The chemical problem at this site is how to cover a patchy, greasy surface without stranding the polar groups mixed into it. The target is an ABC transporter domain-containing protein from Pseudoalteromonas, and the binder is a 63-residue minibinder.

Target sequence: MNLSLRKIHHKLQGRDVFNNLNLEVQCGECCVIKGVSGSGKSLLFSMLCDIVRPQNGCVVYNNVCLPDMDKSQYYSYKKQTGAIFQLPALISNLTLKENLLLPLNQFCNDLSYQDKLKIIESKCEEIGLHNQLELRTDHLSIGMASLVGVIRATILQPSVIIWDSPICEVDCHWADYEINLIKNLKNSGVTQILFSNRRVISTLADSVYQLKSGLCYAA

Starting binder: MSRREMMIEALERMFEELQKIDPNFNPEGYKVEEMSDEELQSLIYYLVFYYPELAPDQSELYN

Here is the predicted structure of the unmutated complex.
């Protein structure tokens, strides 16, 4: 599955944030987007996730502009896209299990409850939480909450991952986990768009771009 | 109305719709009045991403 931005124009409060921005990400490509604070990285992340629609131009998934998608195409786009937010946005009054059931209930209704639990237990074992599924997520450290956000986004085995600030909220041990996950996703042919200024993340990429002055430049 | 107030109202509407889908969902644990603007925005973005039918009107959030 490929993902691209075509002729993006977007203004906020009279200021041009993006001015004819283009980016092509090939199927299975690991792409890193760098940019200083205020360059528009968070807005671009939200556009790729179809949370915010550009005023002009479009995001293109698998050669279809998102606004032109029918219901089946849009369902496939959402099911096949994992979004990892820098602030994990867990539903804090829900348990770990309940938070991880949300994507499974939304997109995997053909699975039994017990099959969903097996998936959740297996994914939580990767971060050492498989025996704490009934723990409320507001009791997690910031670092563990970040890892739960990674698990939640990858649990559907998406073909596209859009990741804001990998390794930012975790210690060195869990940074290595996230780096290895990026490598494994790349080896599995998953398309990745990573927003990071960290050199260790850029070295994993097939392509590196700089977001500056409303455009993406090859770096 | 401030951007923060608009985000809180949007979240409250989204929580009401989520309770219809899952009656055991309890929004009281969120304490949205204690969340930073960045945390509120991230939660809205997460809910819109997974439940696009709950998305607020973008004019309410960006204008």
């Amino acid at each position: 599955m490929n993902l691209s931005l075509r002729k993006i124009h977007h203004k906020l409060q009279g200021r041009d944030v993006f001015n004819n921005l283009n980016l092509e990400v090939q199927c299975g490509e690991c792409c890193v987007i760098k940019g200083v604070s205020g360059s528009g990285k968070s807005l671009l992340f939200s556009m790729l996730c179809d949370i915010v629609r550009p005023q002009n131009g479009c995001v293109v998934y698998n050669n279809v502009c998102l606004p032109d998608m029918d219901k089946s195409q849009y369902y496939s786009y959402k099911k096949q896209t994992g979004a990892i937010f820098q602030l994990p946005a867990l539903i804090s009054n829900l348990t770990l299990k309940e938070n991880l059931l949300l994507p499974l209930n939304q997109f995997c209704n053909d699975l039994s409850y017990q099959d969903k639990l097996k998936i959740i237990e297996s994914k939580c074992e990767e971060i050492g939480l498989h025996n704490q599924l009934e723990l409320r997520t507001d009791h997690l450290s910031i670092g563990m909450a970040s890892l739960v956000g990674v698990i939640r986004a990858t649990i559907l085995q998406p073909s596209v991952i859009i990741w804001d600030s990998p390794i930012c909220e975790v210690d060195c041990h869990w940074a290595d986990y996230e780096i290895n996950l990026i490598k494994n996703l790349k080896n599995s042919g998953v398309t990745q768009i990573l927003f990071s200024n960290r050199r260790v993340i850029s070295t994993l990429a097939d392509s590196v771009y700089q977001l500056k002055s409303g455009l993406c430049y090859a770096a | 109305m401030s951007r923060r107030e608009m985000m809180i109202e949007a979240l409250e509407r989204m929580f009401e719709e989520l309770q219809k889908i899952d009656p055991n969902f309890n929004p009281e644990g969120y304490k949205v009045e204690e969340m930073s603007d960045e945390e509120l925005q991230s939660l809205i973005y997460y809910l819109v991403f997974y439940y696009p039918e709950l998305a607020p009107d973008q004019s309410e959030l960006y204008n």

The binder's second helix lies across the target's Ile51, Phe85, Ala89 and Ile91, with polar target residues such as Ser46, Lys78, Asn93 and Arg152 nearby. All structures here are modelled, and every effect on binding is a computed judgement of the interface, not a measurement.

## Mutant 1: Tyr45 to Gln

The binder's Tyr45, in the second helix, rests against the target's Ser46, Ile51 and Phe85. Replacing it with Gln is expected to help, and this becomes the running best. Gln keeps the packing on Ile51 and Phe85 and adds a hydrogen bond to Ser46. A flexible amide probably suits this mixed spot, offering both methylenes and a partner for the hydroxyl.

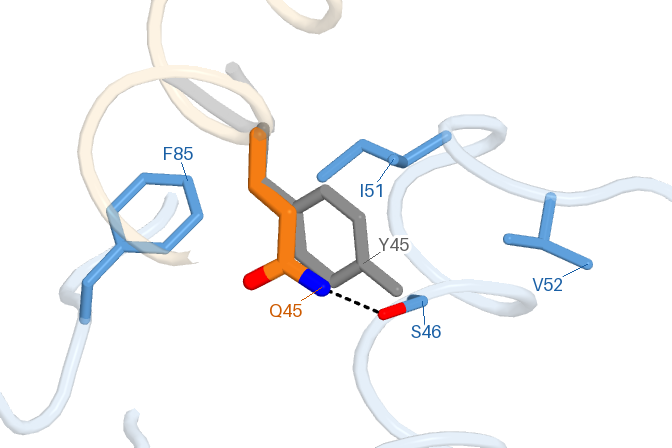
Tyr45 to Gln beside target Ser46, Ile51 and Phe85, with the old side chain gray, the new one orange and target residues blue. Throughout, dashed lines are the polar contacts of just the one model drawn; the discussion ignores those that don't recur across predictions.

## Mutant 2: Glu38 to Val, Ser42 to Phe

Both positions are in the binder's second helix, where Glu38 grazes the target's Leu87 and Ser42 packs against it. The pair is expected to hurt and is dropped. Val still only grazes Leu87, while Phe reaches both Leu87 and Phe85. The ring may crowd that target loop, but neither replacement can be blamed individually.

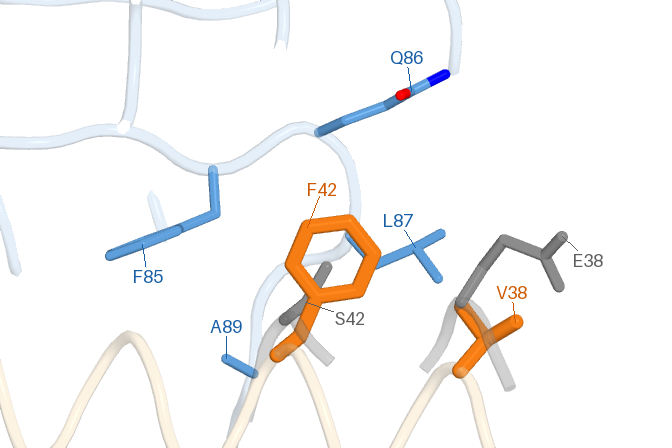
Ser42 to Phe and Glu38 to Val near target Phe85, Gln86 and Leu87.

## Mutant 3: Pro52 to Ile, Asn63 to Gln

The binder's Pro52, in the loop after the second helix, brushes the target's Tyr74, and its terminal Asn63 brushes Leu12 and Gln13. These replacements are expected to hurt, so neither stays. Ile packs on Tyr74 and Lys78, Gln grazes Gln13, and binder Pro56 meets Arg53. However, binder residues 25, 26 and 28 lose their hold on target Ile91 and Asn93. Removing a rigid proline may shift how the binder sits.

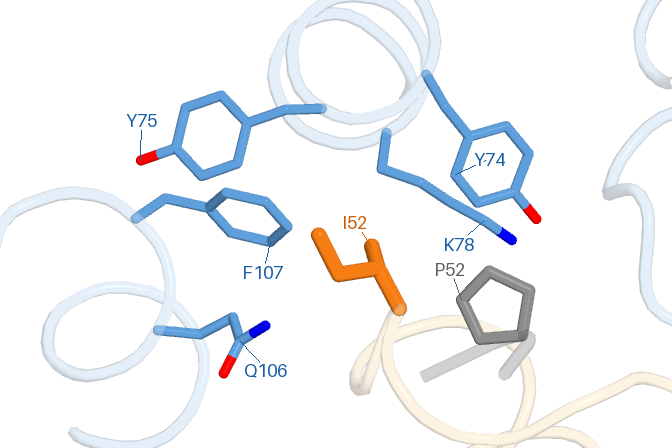
Pro52 to Ile near target Tyr74 and Lys78, with the old binder laid onto the new pose.

## Mutant 4: Gln58 to Ile

Gln58, in the binder's third helix, leans on the target's Val52. Ile here is expected to make little difference and is not kept. It only skims target Ile51, and binder Tyr50 loses contact with Pro103, so the greasier side chain seems to find no extra surface to bury.

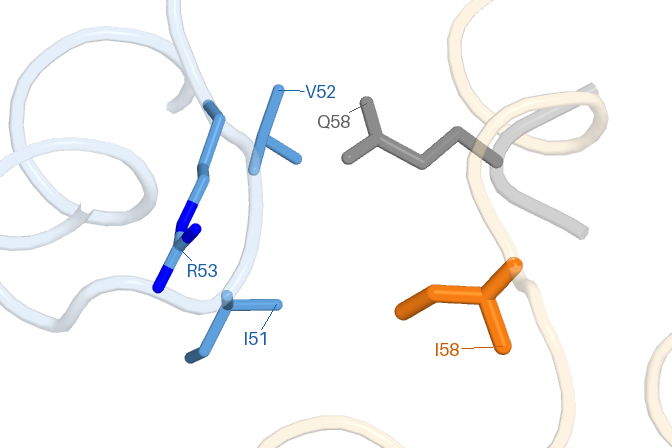
Gln58 to Ile beside target Ile51, Val52 and Arg53.

## Mutant 5: Tyr30 to Phe, Gln41 to Arg

The binder's loop residue Tyr30 lies on the target's Ile91, Ser92 and Asn93, while Gln41 in the second helix has no lasting target contact. Together the replacements are expected to help, and both enter the running best. Phe packs only on Asn93, and Arg finds no stable partner. The contacts don't explain the gain or show which replacement is responsible.

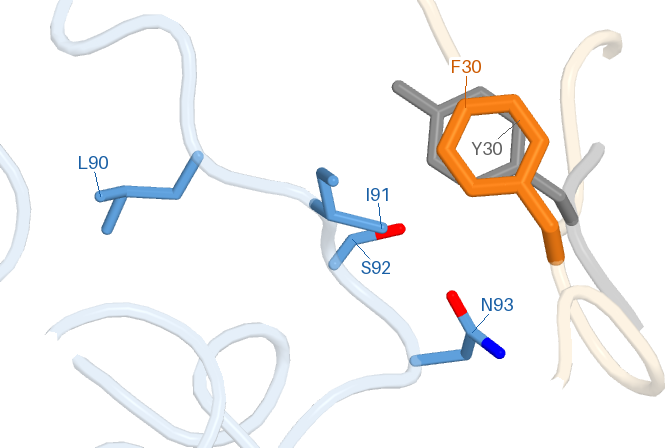
Tyr30 to Phe beside target Ile91, Ser92 and Asn93.

## Mutant 6: Glu28 to Ala

Glu28, in the same binder loop, makes a backbone hydrogen bond to the target's Asn93. The expected effect of Ala is neutral, and Glu stays. The bond survives, as it can when it doesn't need the side chain, though binder Gln58 slips off Val52.

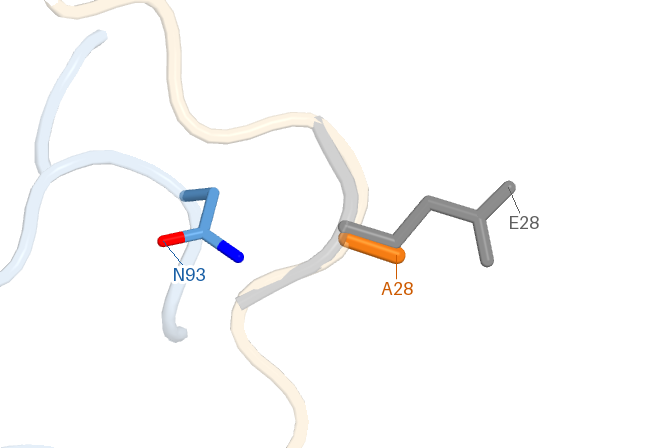
Glu28 to Ala next to target Asn93.

## Mutant 7: Phe30 to Ser

The binder's Phe30 packs against the target's Asn93. Shrinking it to Ser is expected to hurt, so Phe remains. Ser makes a backbone hydrogen bond to Ser92 but gives up the packing. The ring's bulk probably matters, either for covering the target or for supporting the binder's own loop.

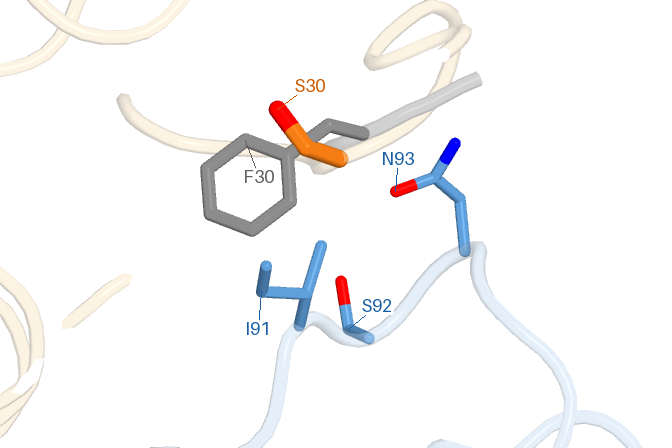
Phe30 to Ser beside target Ser92 and Asn93.

## Mutant 8: Tyr46 to Met

Tyr46, in the binder's second helix, contacts the target's Phe85, Ala89 and Arg152. Met is expected to help and joins the running best. It keeps those contacts and adds Ile91 and Leu102. Its binder neighbours gain too: Phe49 reaches Phe85, Tyr50 reaches Arg152 and Tyr51 reaches Leu102. Removing a bulky, rigid ring may let this whole stretch settle closer.

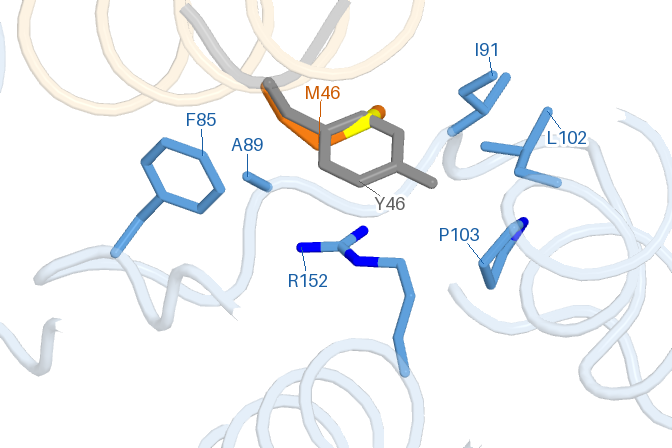
Tyr46 to Met among target Phe85, Ala89, Ile91, Leu102 and Arg152.

## Mutant 9: Leu43 to Tyr

Leu43, a turn earlier in that binder helix, sits on the target's Ile91. Tyr is expected to hurt, and the running best is unchanged. The ring packs on Ala89 and Leu90, Tyr hydrogen bonds to the Leu90 backbone, and binder Phe30 picks up Ile91. Meanwhile binder Glu39 loses Leu87, and Met46 loses Leu102 and Arg152. In these surroundings, accommodating the ring apparently costs more than it returns.

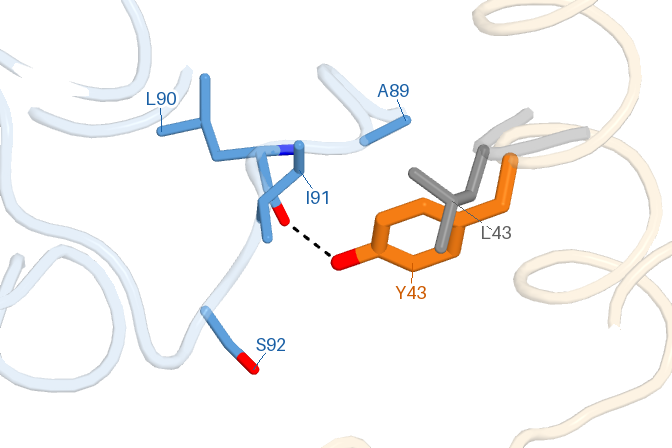
Leu43 to Tyr beside target Ala89, Leu90 and Ile91.

## Mutant 10: Tyr51 to Phe

Just past the second helix, the binder's Tyr51 rests on the target's Leu102 and Gln106. Little change is expected from Phe, which is not adopted. It keeps both contacts, though binder Phe49 loses Phe85. The hydroxyl appears dispensable.

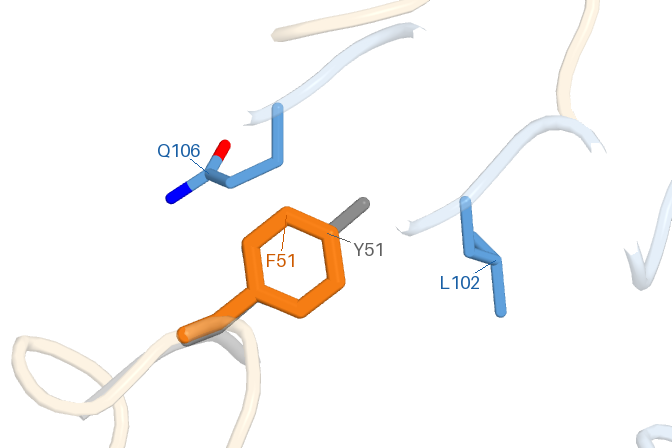
Tyr51 to Phe against target Leu102 and Gln106.

## Mutant 11: Asn24 to Lys, Ser59 to Glu

Neither the binder's loop residue Asn24 nor Ser59 in its third helix touches the target consistently. The pair is expected to leave binding about the same and is set aside. Lys forms a salt bridge with target Glu98, Glu grazes His10 and Arg53, and binder Ser42 bonds to the Leu87 backbone. Against that, binder Glu28 and Phe30 lose Asn93, and Pro52 loses Tyr74. The trades may cancel, and exposed salt bridges often add little because water competes.

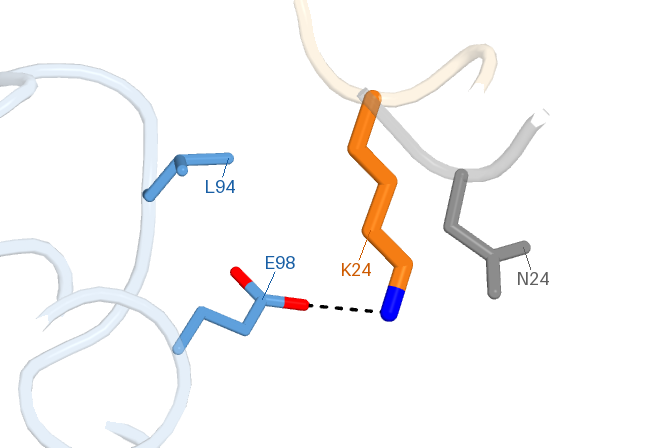
Asn24 to Lys near target Leu94 and Glu98, with the old binder laid onto the new pose.

## Mutant 12: Phe25 to Tyr, Ser42 to Asp, Leu47 to Tyr, Tyr51 to Asn

In the binder's loops, Phe25 packs on the target's Ile91 and Leu94, and Tyr51 on Leu102 and Gln106. In its second helix, Ser42 skims Phe85, Leu87 and Ala89, and Leu47 skims Ile91. This set is expected to hurt badly and is discarded.

Tyr25 moves to Asn93, Asp42 presses on Leu87, Tyr47 has no lasting contact, and Asn51 hardly reaches Gln106. Binder Phe49, Tyr50 and Gln58 also lose packing. Uncovering hydrophobic surface while putting a charge against a leucine is a plausible cause, though the replacements can't be separated.

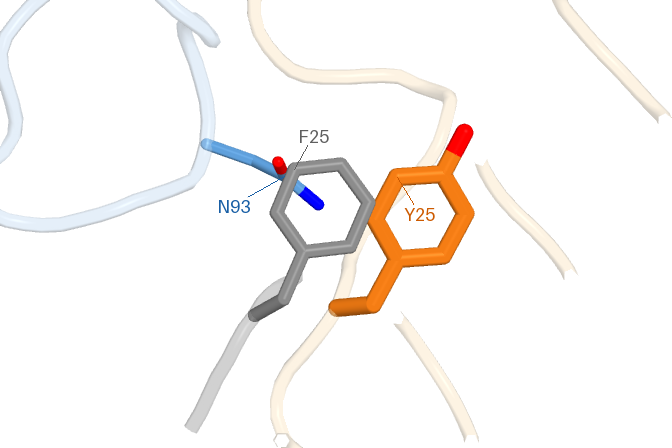
Phe25 to Tyr near target Asn93, with the old binder laid onto the new pose.

## Mutant 13: Met46 to Gly

The binder's Met46 touches the target's Phe85, Ala89, Ile91, Leu102 and Arg152. Removing the side chain is expected to change little, and Met is retained. Gly only grazes Phe85 and Ala89. Binder Glu39, Gln45 and Phe49 lose some packing, while Ser42 and Gln58 gain hydrogen bonds to the target backbone. This suggests that the earlier gain at position 46 owes more to losing Tyr than to Met's own contacts.

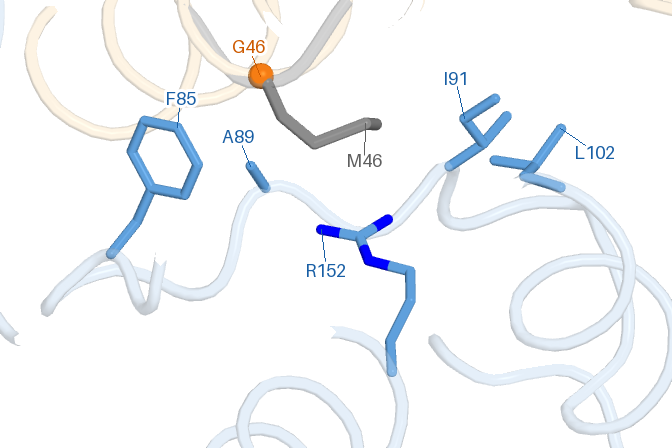
Met46 to Gly among target Phe85, Ala89, Ile91, Leu102 and Arg152.

## Mutant 14: Phe25 to Val, Asn26 to Asp, Glu38 to Val, Leu43 to Tyr

In the binder's loop, Phe25 covers the target's Ile91 and Leu94, and Asn26 makes a backbone hydrogen bond to Asn93. In the second helix, Glu38 grazes Leu87 and Leu43 packs on Ile91. The combination is expected to help and becomes the running best.

Val25 and Asp26 touch the target only lightly. Val38 packs on Gln86 and Leu87, and Tyr43 again packs on Ala89 and Leu90 and bonds to the Leu90 backbone. Binder Asn24 takes over the backbone bonding to Asn93, Phe30 shifts to Ile91, and Arg41 bonds to the target's Ser42, although Met46 loses Leu102.

Tyr43 alone is expected to hurt, as is Val38 paired with Phe42, so context matters. Perhaps the smaller Val25 makes room for Tyr43, but no mutant isolates that.

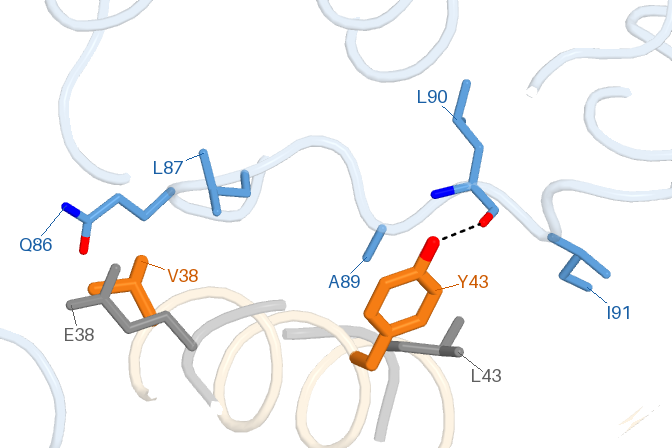
Leu43 to Tyr and Glu38 to Val along target Gln86, Leu87, Ala89 and Leu90.

## Mutant 15: Tyr51 to Phe, Asn63 to Gln

The binder's Tyr51 still lies on the target's Leu102 and Gln106, and Asn63 brushes Leu12 and Gln13. No clear change is expected, and neither replacement is kept. Phe preserves the ring's contacts, while Gln packs on Gln13 and makes a backbone hydrogen bond to it. A mobile chain end probably gains little from such a bond.

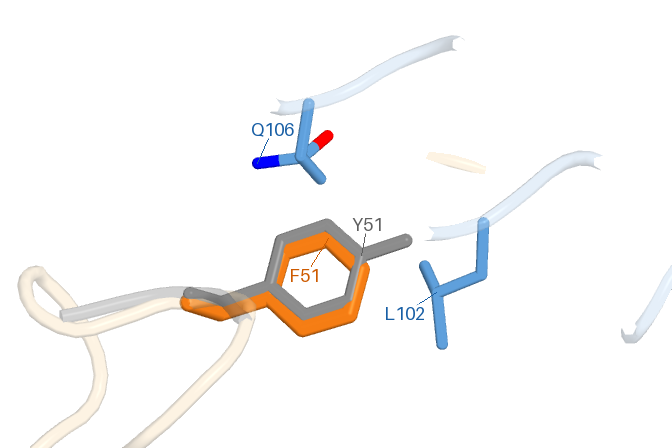
Tyr51 to Phe beside target Leu102 and Gln106.

## Mutant 16: Asn63 to Gln

Here only the binder's Asn63, in light contact with the target's Leu12 and Gln13, is replaced. The expected effect is again neutral, so Asn stays. Gln packs on Gln13 to no evident benefit. That points to Pro52 to Ile as the likelier problem in mutant 3, although the background differs.

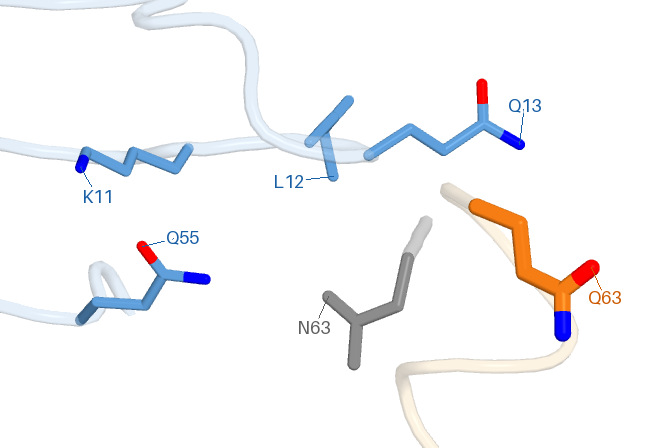
Asn63 to Gln near target Leu12 and Gln13.

## Mutant 17: Phe49 to Trp

Phe49, late in the binder's second helix, nestles among the target's Cys49, Ile51, Lys78, Ala83 and Phe85, with a backbone hydrogen bond to Lys78. Trp is expected to do about as well and is not carried forward. It keeps the bond and gains Tyr77 and Thr81 but loses Ile51. The pocket seems to accept either ring.

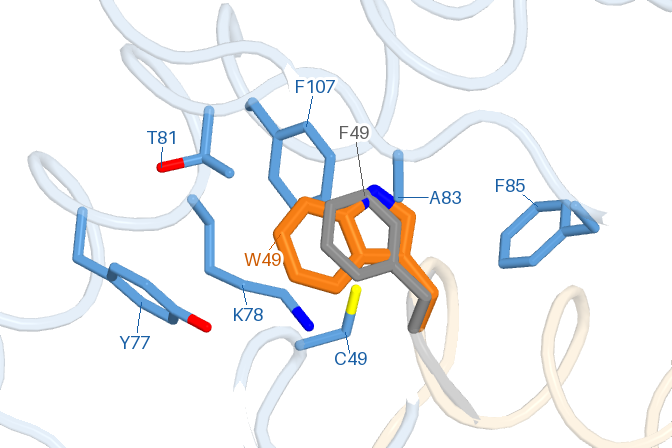
Phe49 to Trp among target Cys49, Tyr77, Lys78, Thr81, Ala83 and Phe85.

## The resulting design

The overall best is mutant 14, which also carries the replacements from mutants 1, 5 and 8. It is predicted to bind far better than the starting design, with a confidently modelled interface.

Final binder: MSRREMMIEALERMFEELQKIDPNVDPEGFKVEEMSDVELRSYIQMLVFYYPELAPDQSELYN

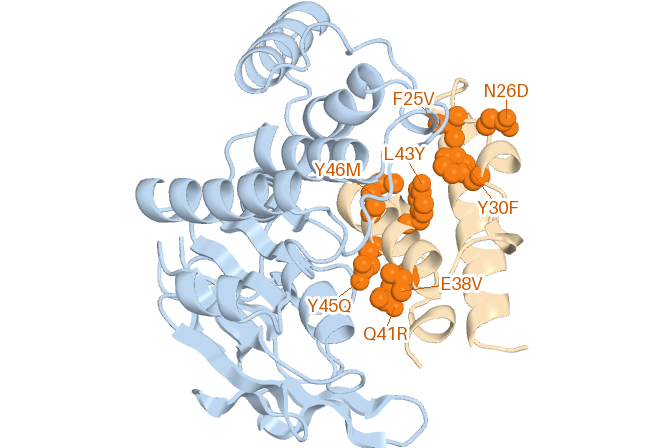
The final complex, with the target pale blue, the binder pale orange and side chains that differ from the start as orange spheres.

## What this target wants

The predictions favor a binder whose second helix carries the interface. Binder position 45 suits Gln, which bonds to target Ser46 while packing on Ile51 and Phe85. Position 46 does better with Met than Tyr and even tolerates Gly. Phe or Trp at 49 fills the pocket by target Cys49 and Ala83, while Tyr50 and either Tyr or Phe at 51 cover the region around Leu102 and Gln106.

Along the target loop from Gln86 to Asn93, the predictions favor a ring at binder position 30 and keeping Ser at 42. Val38 and Tyr43 are favored only as part of a set with Val25 and Asp26.

The changes to avoid are Ser at 30, Tyr43 on its own and, less certainly, Phe or Asp at 42 and losing Pro52 or the ring at 51. Extra contacts at the edges, such as Lys24 or Gln63, bring no predicted gain in these mutants. Judge each new contact by what its neighbours give up.